# A nanobody against an Opitutaceae thioredoxin

A tryptophan stood out on the surface of the target, a thioredoxin from Opitutaceae, just ahead of the cysteine pair that such proteins use for redox chemistry. Its broad ring and the neighbouring loops and helix formed the site for a nanobody (VHH). All structures and outcomes described here were computed predictions, and none was tested experimentally.

Target sequence: MESTSSLVSHATVADFASVALDASADRLVLVDFWAGWCGPCKAMSPVLDEIASTHPDTVKVVKVDVDSEQKLALDHGIRALPTLLLIKDRAVVKQLVGLQSAAAISEAVAAA

Starting nanobody: EVQLVESGGGLVQAGGSLRLSCVASGISSGLEGMAWYRQPPGNERDWVATIFSLGKLLADSVKGRFTVSRDNAKNTLYLQMNSLEPEDTATYYCWDMQNFIWGQGTLVTVSS

Predicted complex (target, then binder):
Amino acid sequence: MESTSSLVSHATVADFASVALDASADRLVLVDFWAGWCGPCKAMSPVLDEIASTHPDTVKVVKVDVDSEQKLALDHGIRALPTLLLIKDRAVVKQLVGLQSAAAISEAVAAA
Amino acid sequence: EVQLVESGGGLVQAGGSLRLSCVASGISSGLEGMAWYRQPPGNERDWVATIFSLGKLLADSVKGRFTVSRDNAKNTLYLQMNSLEPEDTATYYCWDMQNFIWGQGTLVTVSS
């Protein structure tokens, strides 16, 4: 049984290091900076869910709501939504800005 | 099509105040992810302030002097600039975080 909390989780400033950075030692972590008012962000969400569910042993999705986690967004230099950070071994290895297709995200994941 | 038009710039003496406006058109959902940037002469654009649905952030260099606000009924973003210094001289731009649209800019010149 897999739950959304093990494949997709929401981060705050308090737990980001654990759920995203520490986790990136075992799986590629996709950090999705989003907001509830952001249409393109909502359009990308099911694509990320599918990628996580298809690759549960190698990919984890972490979502950061910039409305509630403004400092986390600022600290990561987030200027546009959505923004996807690919994190491996505690380092950002790729940044994708704006709405991305499933193909674009899958290509970035494979190359990481 | 989203368009952003800034106004309210001009020449002001140090210590003075200005209010910049950014009127948005083509937006149906309100102004939930908007920012102000400024470009000093001969320099790169610097972040000034961001307004979200639940809060606001300001750059350290302008905290206590600038305030960002919006009026959704008028589709207008504001930057209230007080205690202006010559270092605040720049072209000021508004930015829509989800639509990836810049305004044309409005020039602020602060003389000593």

Numbering runs sequentially along each chain rather than following an antibody scheme. Replacements always refer to the nanobody, and each variant was compared with the parent sequence, meaning the best design up to that point.

In the starting model, CDR1 touched target W37 through E32, while CDR2 lay against target V66, D67, Q70 and L74. CDR3 reached target W37 to G39, R79 to L81, V97 and G98. From the framework, the nanobody's Y37 met target R79 and its W47 met target L74.

## CDR3 and the neighbouring loops

F100M was expected to weaken binding greatly. The nanobody's F100 had rested against target A80, V97 and G98, and with methionine the complex could no longer be placed reliably. A flexible chain may have fitted this patch less well than a flat ring, though there were no new contacts to confirm it.

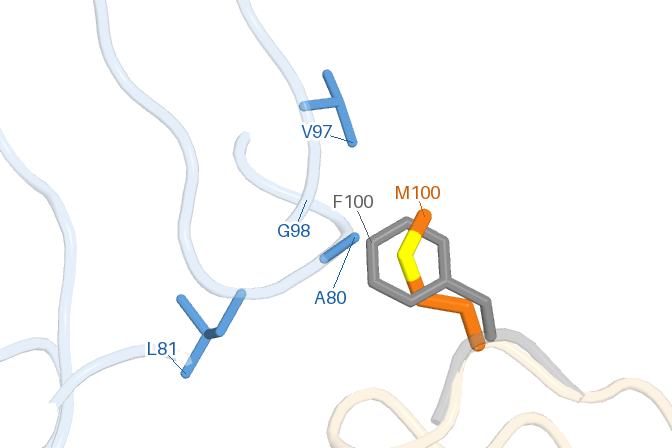
F100M overlaid on the parent's pose near target A80, V97 and G98, with the old side chain gray, the new one orange and target residues blue. Only one of the repeated predictions is pictured each time, with dashes for its possible hydrogen bonds; the text counts only contacts that most of the models share.

The combination E32Y, F52Y and F100Q was predicted to be strongly affinity-reducing. The original side chains had touched target W37 (from E32), V66 and Q70 (from F52), and the patch around A80 (from F100). With all three loops altered and no dependable pose, the loss could not be assigned to any one replacement.

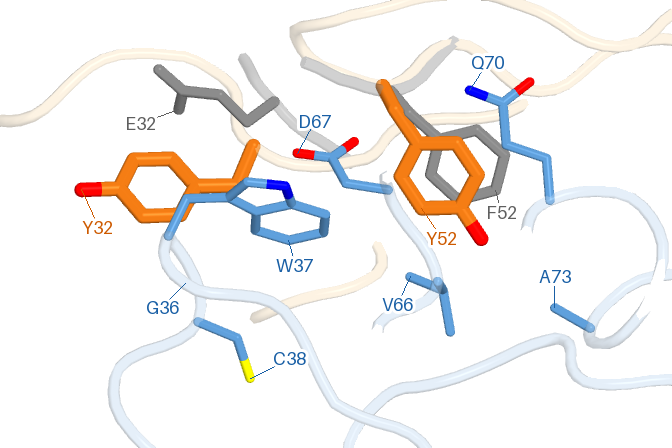
F52Y and E32Y overlaid on the parent's pose near target W37, V66 and Q70.

G33K, S53N and F100L together made the nanobody a much poorer binder in the prediction. G33 had only grazed target W37, and S53 had made a backbone hydrogen bond with target D67. The variant's placement was uncertain. A long lysine in place of glycine may have crowded the interface, but the other replacements could also have contributed.

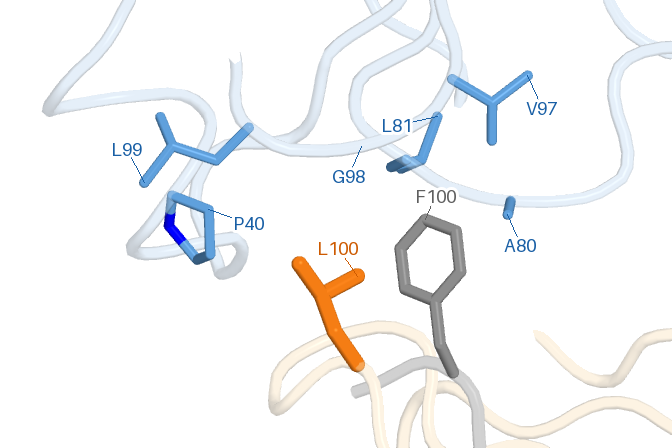
F100L beside target A80, V97 and G98.

## CDR2 and the target helix

F52A, G55L and L57Y were expected to weaken binding sharply. In the parent, F52 and L57 had both leaned on target Q70, with V66 and L74 on either side, while G55 scarcely reached it. No trustworthy pose emerged. Alanine would have removed most of the nonpolar surface at position 52 just as its neighbours grew bulkier.

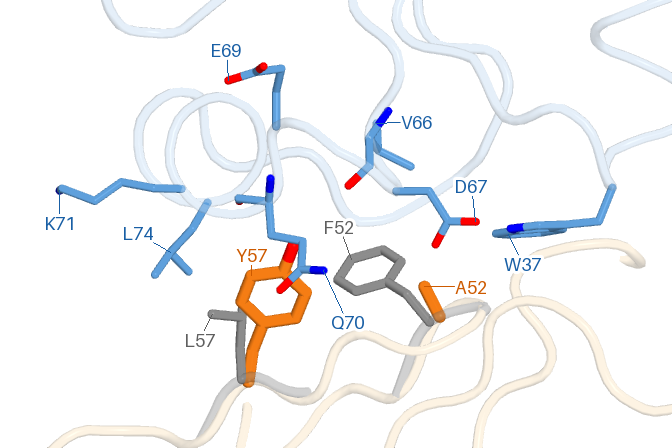
F52A and L57Y overlaid on the parent's pose near target V66, Q70 and L74.

The set F52D, G55S and F100Y was also classed by the prediction as strongly affinity-reducing, and its binding mode was unresolved. Aspartate would have put a negative charge against nonpolar target V66 and near acidic target D67. That was a plausible cost, although it was not tested separately. The starting design remained the parent.

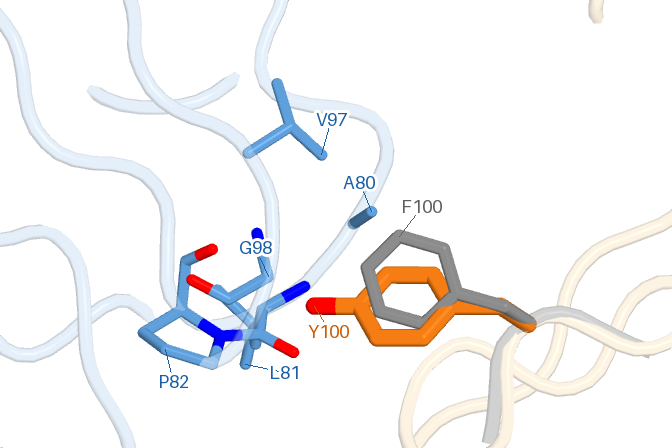
F100Y overlaid on the parent's pose near target A80, L81 and G98.

## Around the active-site loop

L54K, L57I and Q98V made the nanobody bind far better in the model. K54 kept the packing and backbone hydrogen bond with target D67, while bringing a positive charge near that acid. I57 still touched target Q70 and L74. V98 gave up glutamine's hydrogen bond to the backbone of target G39, but added target P40 to its contacts with W37 and C38. The nanobody's F52 also came to rest on target W37.

A compact nonpolar side chain plausibly suited the tryptophan, cysteine and proline surface, though the credit belonged to the set. All three replacements entered the parent sequence.

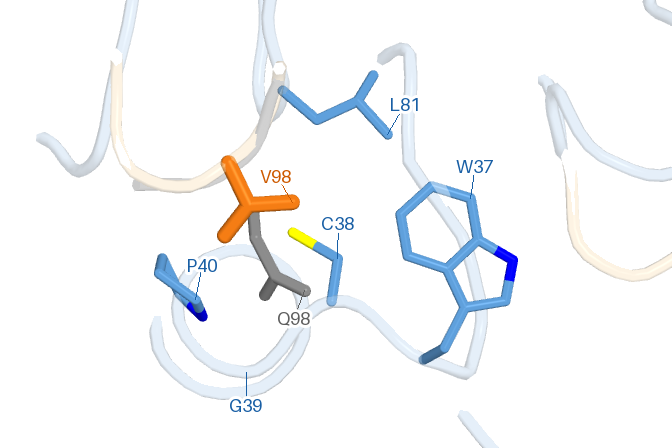
Q98V beside target W37, C38 and P40.

F100Q alone was expected to improve binding, and it was carried forward. Glutamine retained the contact with target A80 but lost those phenylalanine had made with target V97 and G98, so the contacts did not explain the gain. A polar group may simply have suited this edge of the interface, where a ring was evidently dispensable in the new background.

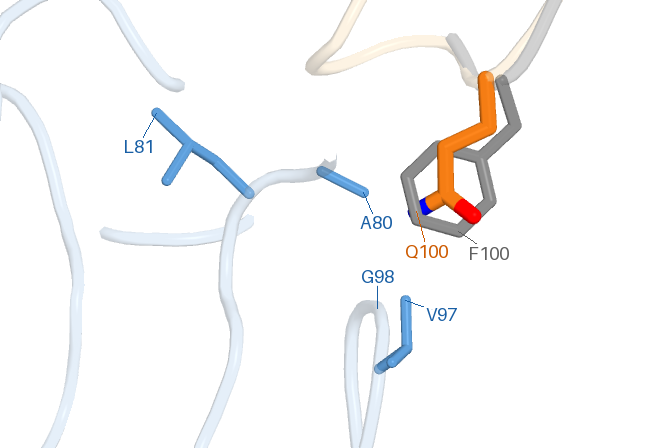
F100Q beside target A80, V97 and G98.

G33Y, V98L and Q100Y were predicted to be heavily affinity-reducing. Y33 reached target A35, W37, D67 and L81, hydrogen bonding to D67 and the W37 backbone. Y100 touched target A80 and G98 and bonded to the L81 backbone, and S53 gained a bond to target D67. However, L98 traded target W37 and P40 for L81, F52 left target W37, and K54 lost its backbone bond to target D67. The new contacts seemed to have come at the expense of a better arrangement.

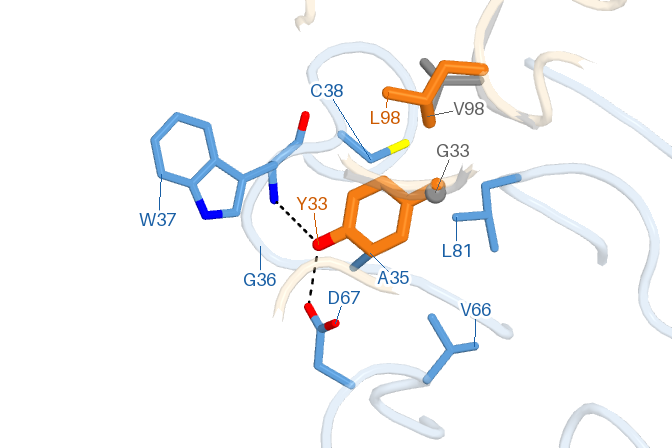
G33Y and V98L among target A35, W37, C38, D67 and L81.

## The two flanks of the site

F52R made the nanobody bind much worse in the prediction. The CDR2 phenylalanine had bridged target W37, V66 and Q70, whereas arginine left no credible pose. Since this replacement stood alone, it suggested that a long, charged side chain was poorly suited to this largely nonpolar niche, even with target D67 nearby.

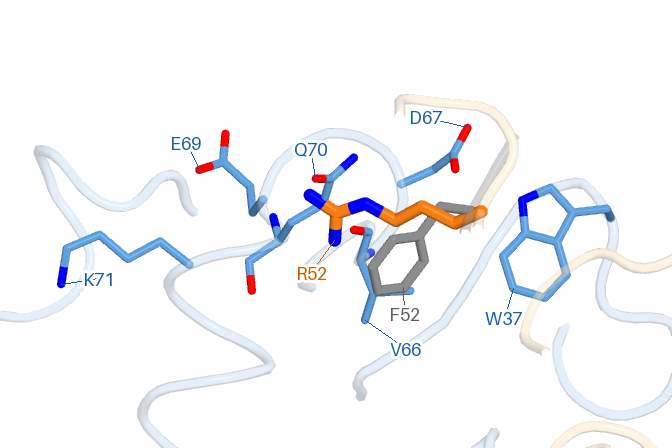
F52R overlaid on the parent's pose near target W37, V66, D67 and Q70.

W95T was expected to weaken binding greatly. At the base of CDR3, tryptophan had hydrogen bonded to the backbone of target R79. Threonine made no lasting contact with the target, presumably because it was too short. F52 also lost target W37, suggesting that W95 helped to position the nanobody as a whole.

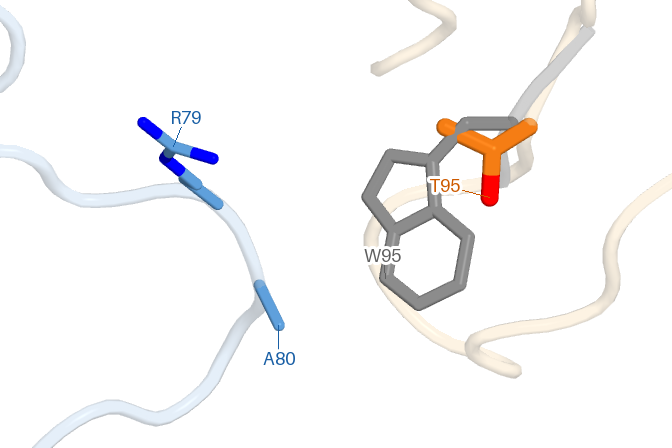
W95T beside target R79 and A80.

## The helix face and the tryptophan

K56L, I57Y and V98S received a strongly affinity-reducing prediction. K56 had only brushed target Q70, and leucine found no stable partner. I57 by now rested on target L74 alone, while tyrosine touched both Q70 and L74. S98 kept target W37 and C38 but lost P40, so a small polar residue may have covered that surface too poorly.

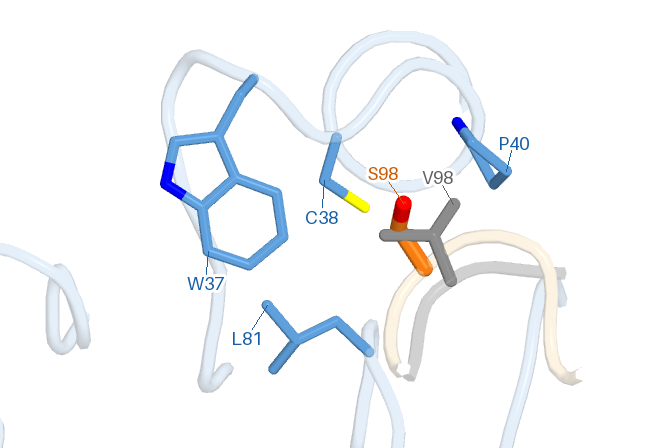
V98S beside target W37, C38 and P40.

K56F, I57Y and V98I made the nanobody a far weaker binder in the model. I98 preserved valine's contacts, and F56 made no persistent ones. Y57 hydrogen bonded to target Q70 but left L74. At target D67, a bond from S53 appeared and the backbone bond from K54 disappeared. Every variant with Y57 had fared badly, hinting that its ring was a poor fit against the helix, although it was never tried alone.

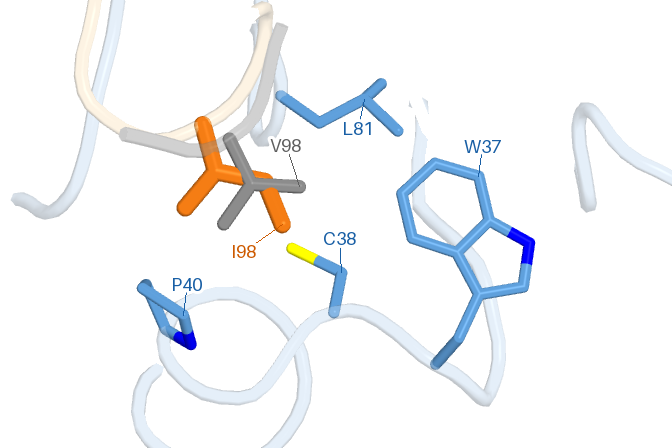
V98I beside target W37, C38 and P40.

E32Y, F52L and V98I were expected to leave binding about as it was, so the parent was retained. Y32 touched target W37 as glutamate had, and I98 matched valine's contacts. L52 held target W37 and Q70 while exchanging V66 for D67. S53 gained target W37, and I57 lost target L74. In this company, position 52 apparently tolerated a nonpolar side chain without a ring.

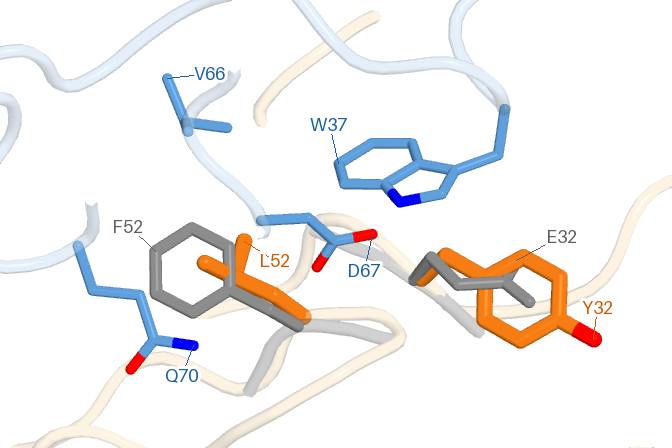
F52L and E32Y beside target W37, V66, D67 and Q70.

## Where CDR1 meets CDR2

G33T alone was predicted to be strongly affinity-reducing. Glycine had made only glancing contact with target W37, yet threonine left the complex without a reliable pose. The position may have needed the space or backbone freedom that glycine provides, which would also fit the earlier variants with lysine and tyrosine there.

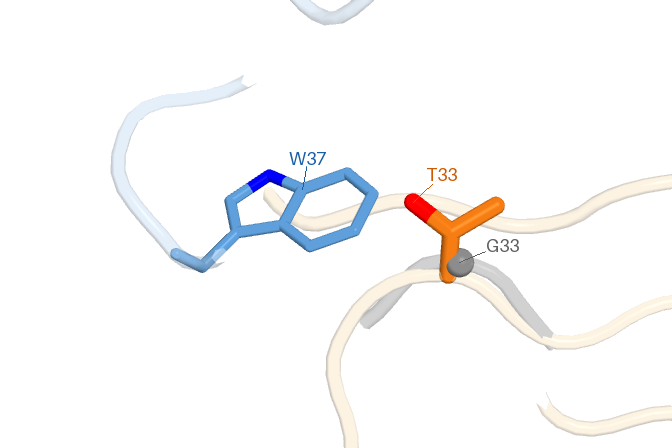
G33T overlaid on the parent's pose beside target W37.

G33V, F52H and Q100A made the nanobody bind far worse in the prediction, again with no well-defined complex. Valine resembles threonine in shape and may have caused the same trouble near target W37. Histidine also made position 52 more polar, and alanine shortened the side chain facing target A80, so the cause remained open.

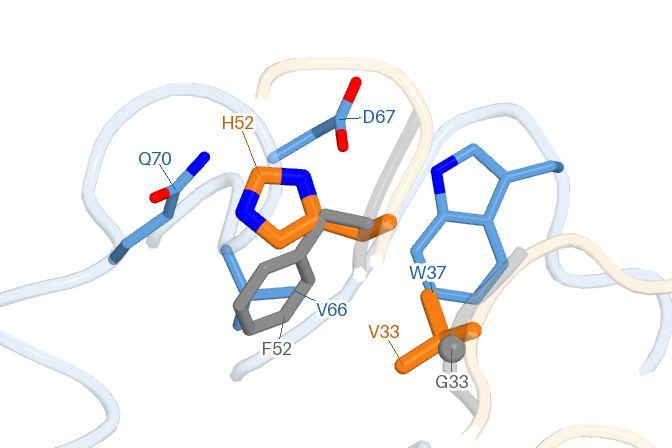
F52H and G33V overlaid on the parent's pose near target W37, V66 and Q70.

E32Y, F52Y and K56T were expected to improve binding, and all three joined the parent sequence. Y32 lay against target W37, Y52 kept phenylalanine's contacts with target W37, V66 and Q70, and T56 stayed at the fringe of target Q70. S53 gained packing on target W37, while M97 lost packing on target L81. Better coverage of the tryptophan may have helped, but a similar gain had accompanied the earlier neutral variant.

Both tyrosines, together with Q100, had fared very poorly in the starting background. Their value therefore appeared to depend on the residues at positions 54, 56, 57 and 98.

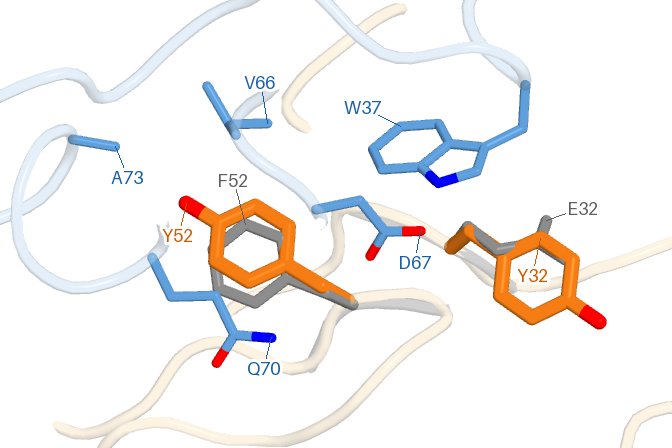
F52Y and E32Y beside target W37, V66 and Q70.

The combination G33P, S53L and G55D was predicted to be severely affinity-reducing and gave no convincing pose. S53 had touched target W37 and bonded to target D67 through both backbone and side chain, and leucine lacked the hydroxyl for that role. Replacing both glycines may also have strained the loops.

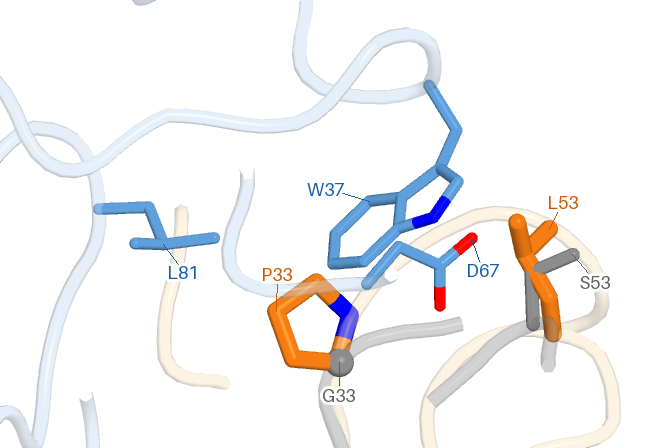
S53L and G33P overlaid on the parent's pose near target W37 and D67.

Y52N, T56I and V98I made the nanobody a much poorer binder in the model, with its position on the target uncertain. I98 had been tolerated in another combination, and T56 had hardly reached target Q70. The likeliest cause was thus the small, polar asparagine replacing a ring that had spanned target W37, V66 and Q70.

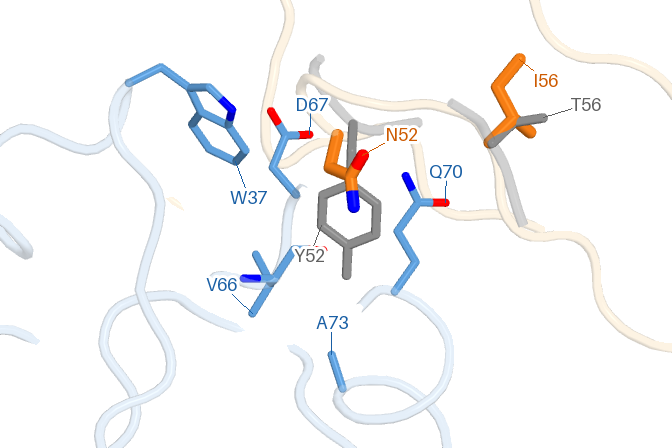
Y52N and T56I overlaid on the parent's pose near target W37, V66 and Q70.

## The whole interface

The best design carried E32Y, F52Y, L54K, K56T, L57I, Q98V and F100Q. It had a confidently modelled interface and was predicted to bind far better than the starting nanobody.

Final nanobody: EVQLVESGGGLVQAGGSLRLSCVASGISSGLYGMAWYRQPPGNERDWVATIYSKGTILADSVKGRFTVSRDNAKNTLYLQMNSLEPEDTATYYCWDMVNQIWGQGTLVTVSS

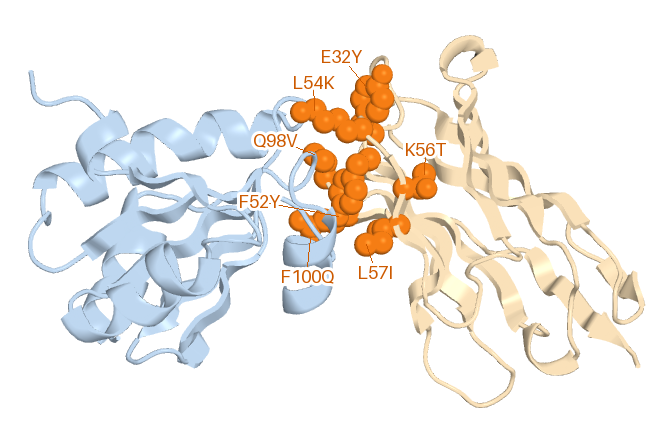
The final complex, with the target pale blue, the nanobody pale orange and side chains that differ from the start shown as orange spheres.

The predictions favored surrounding target W37 with aromatic or nonpolar side chains: tyrosine at nanobody positions 32 and 52, and a compact valine at 98 that also reached target C38 and P40. Around target D67, the favored design used S53 and K54 for hydrogen bonds, with K54 also bonding to target S68. I57 and framework W47 provided nonpolar cover for target L74.

On the other flank, the predictions favored keeping W95 bonded to the backbone of target R79. The nanobody's Y37, against R79, and M97, backbone-bonded to target L81, persisted but were never varied. Glutamine at 100, beside target A80, was preferred to phenylalanine in the background where it was tested alone.

The clearest changes to avoid were threonine in place of G33, arginine at 52 and threonine in place of W95. Less directly, the predictions disfavored any side chain at 33, small or strongly polar residues at 52, and tyrosine at 57.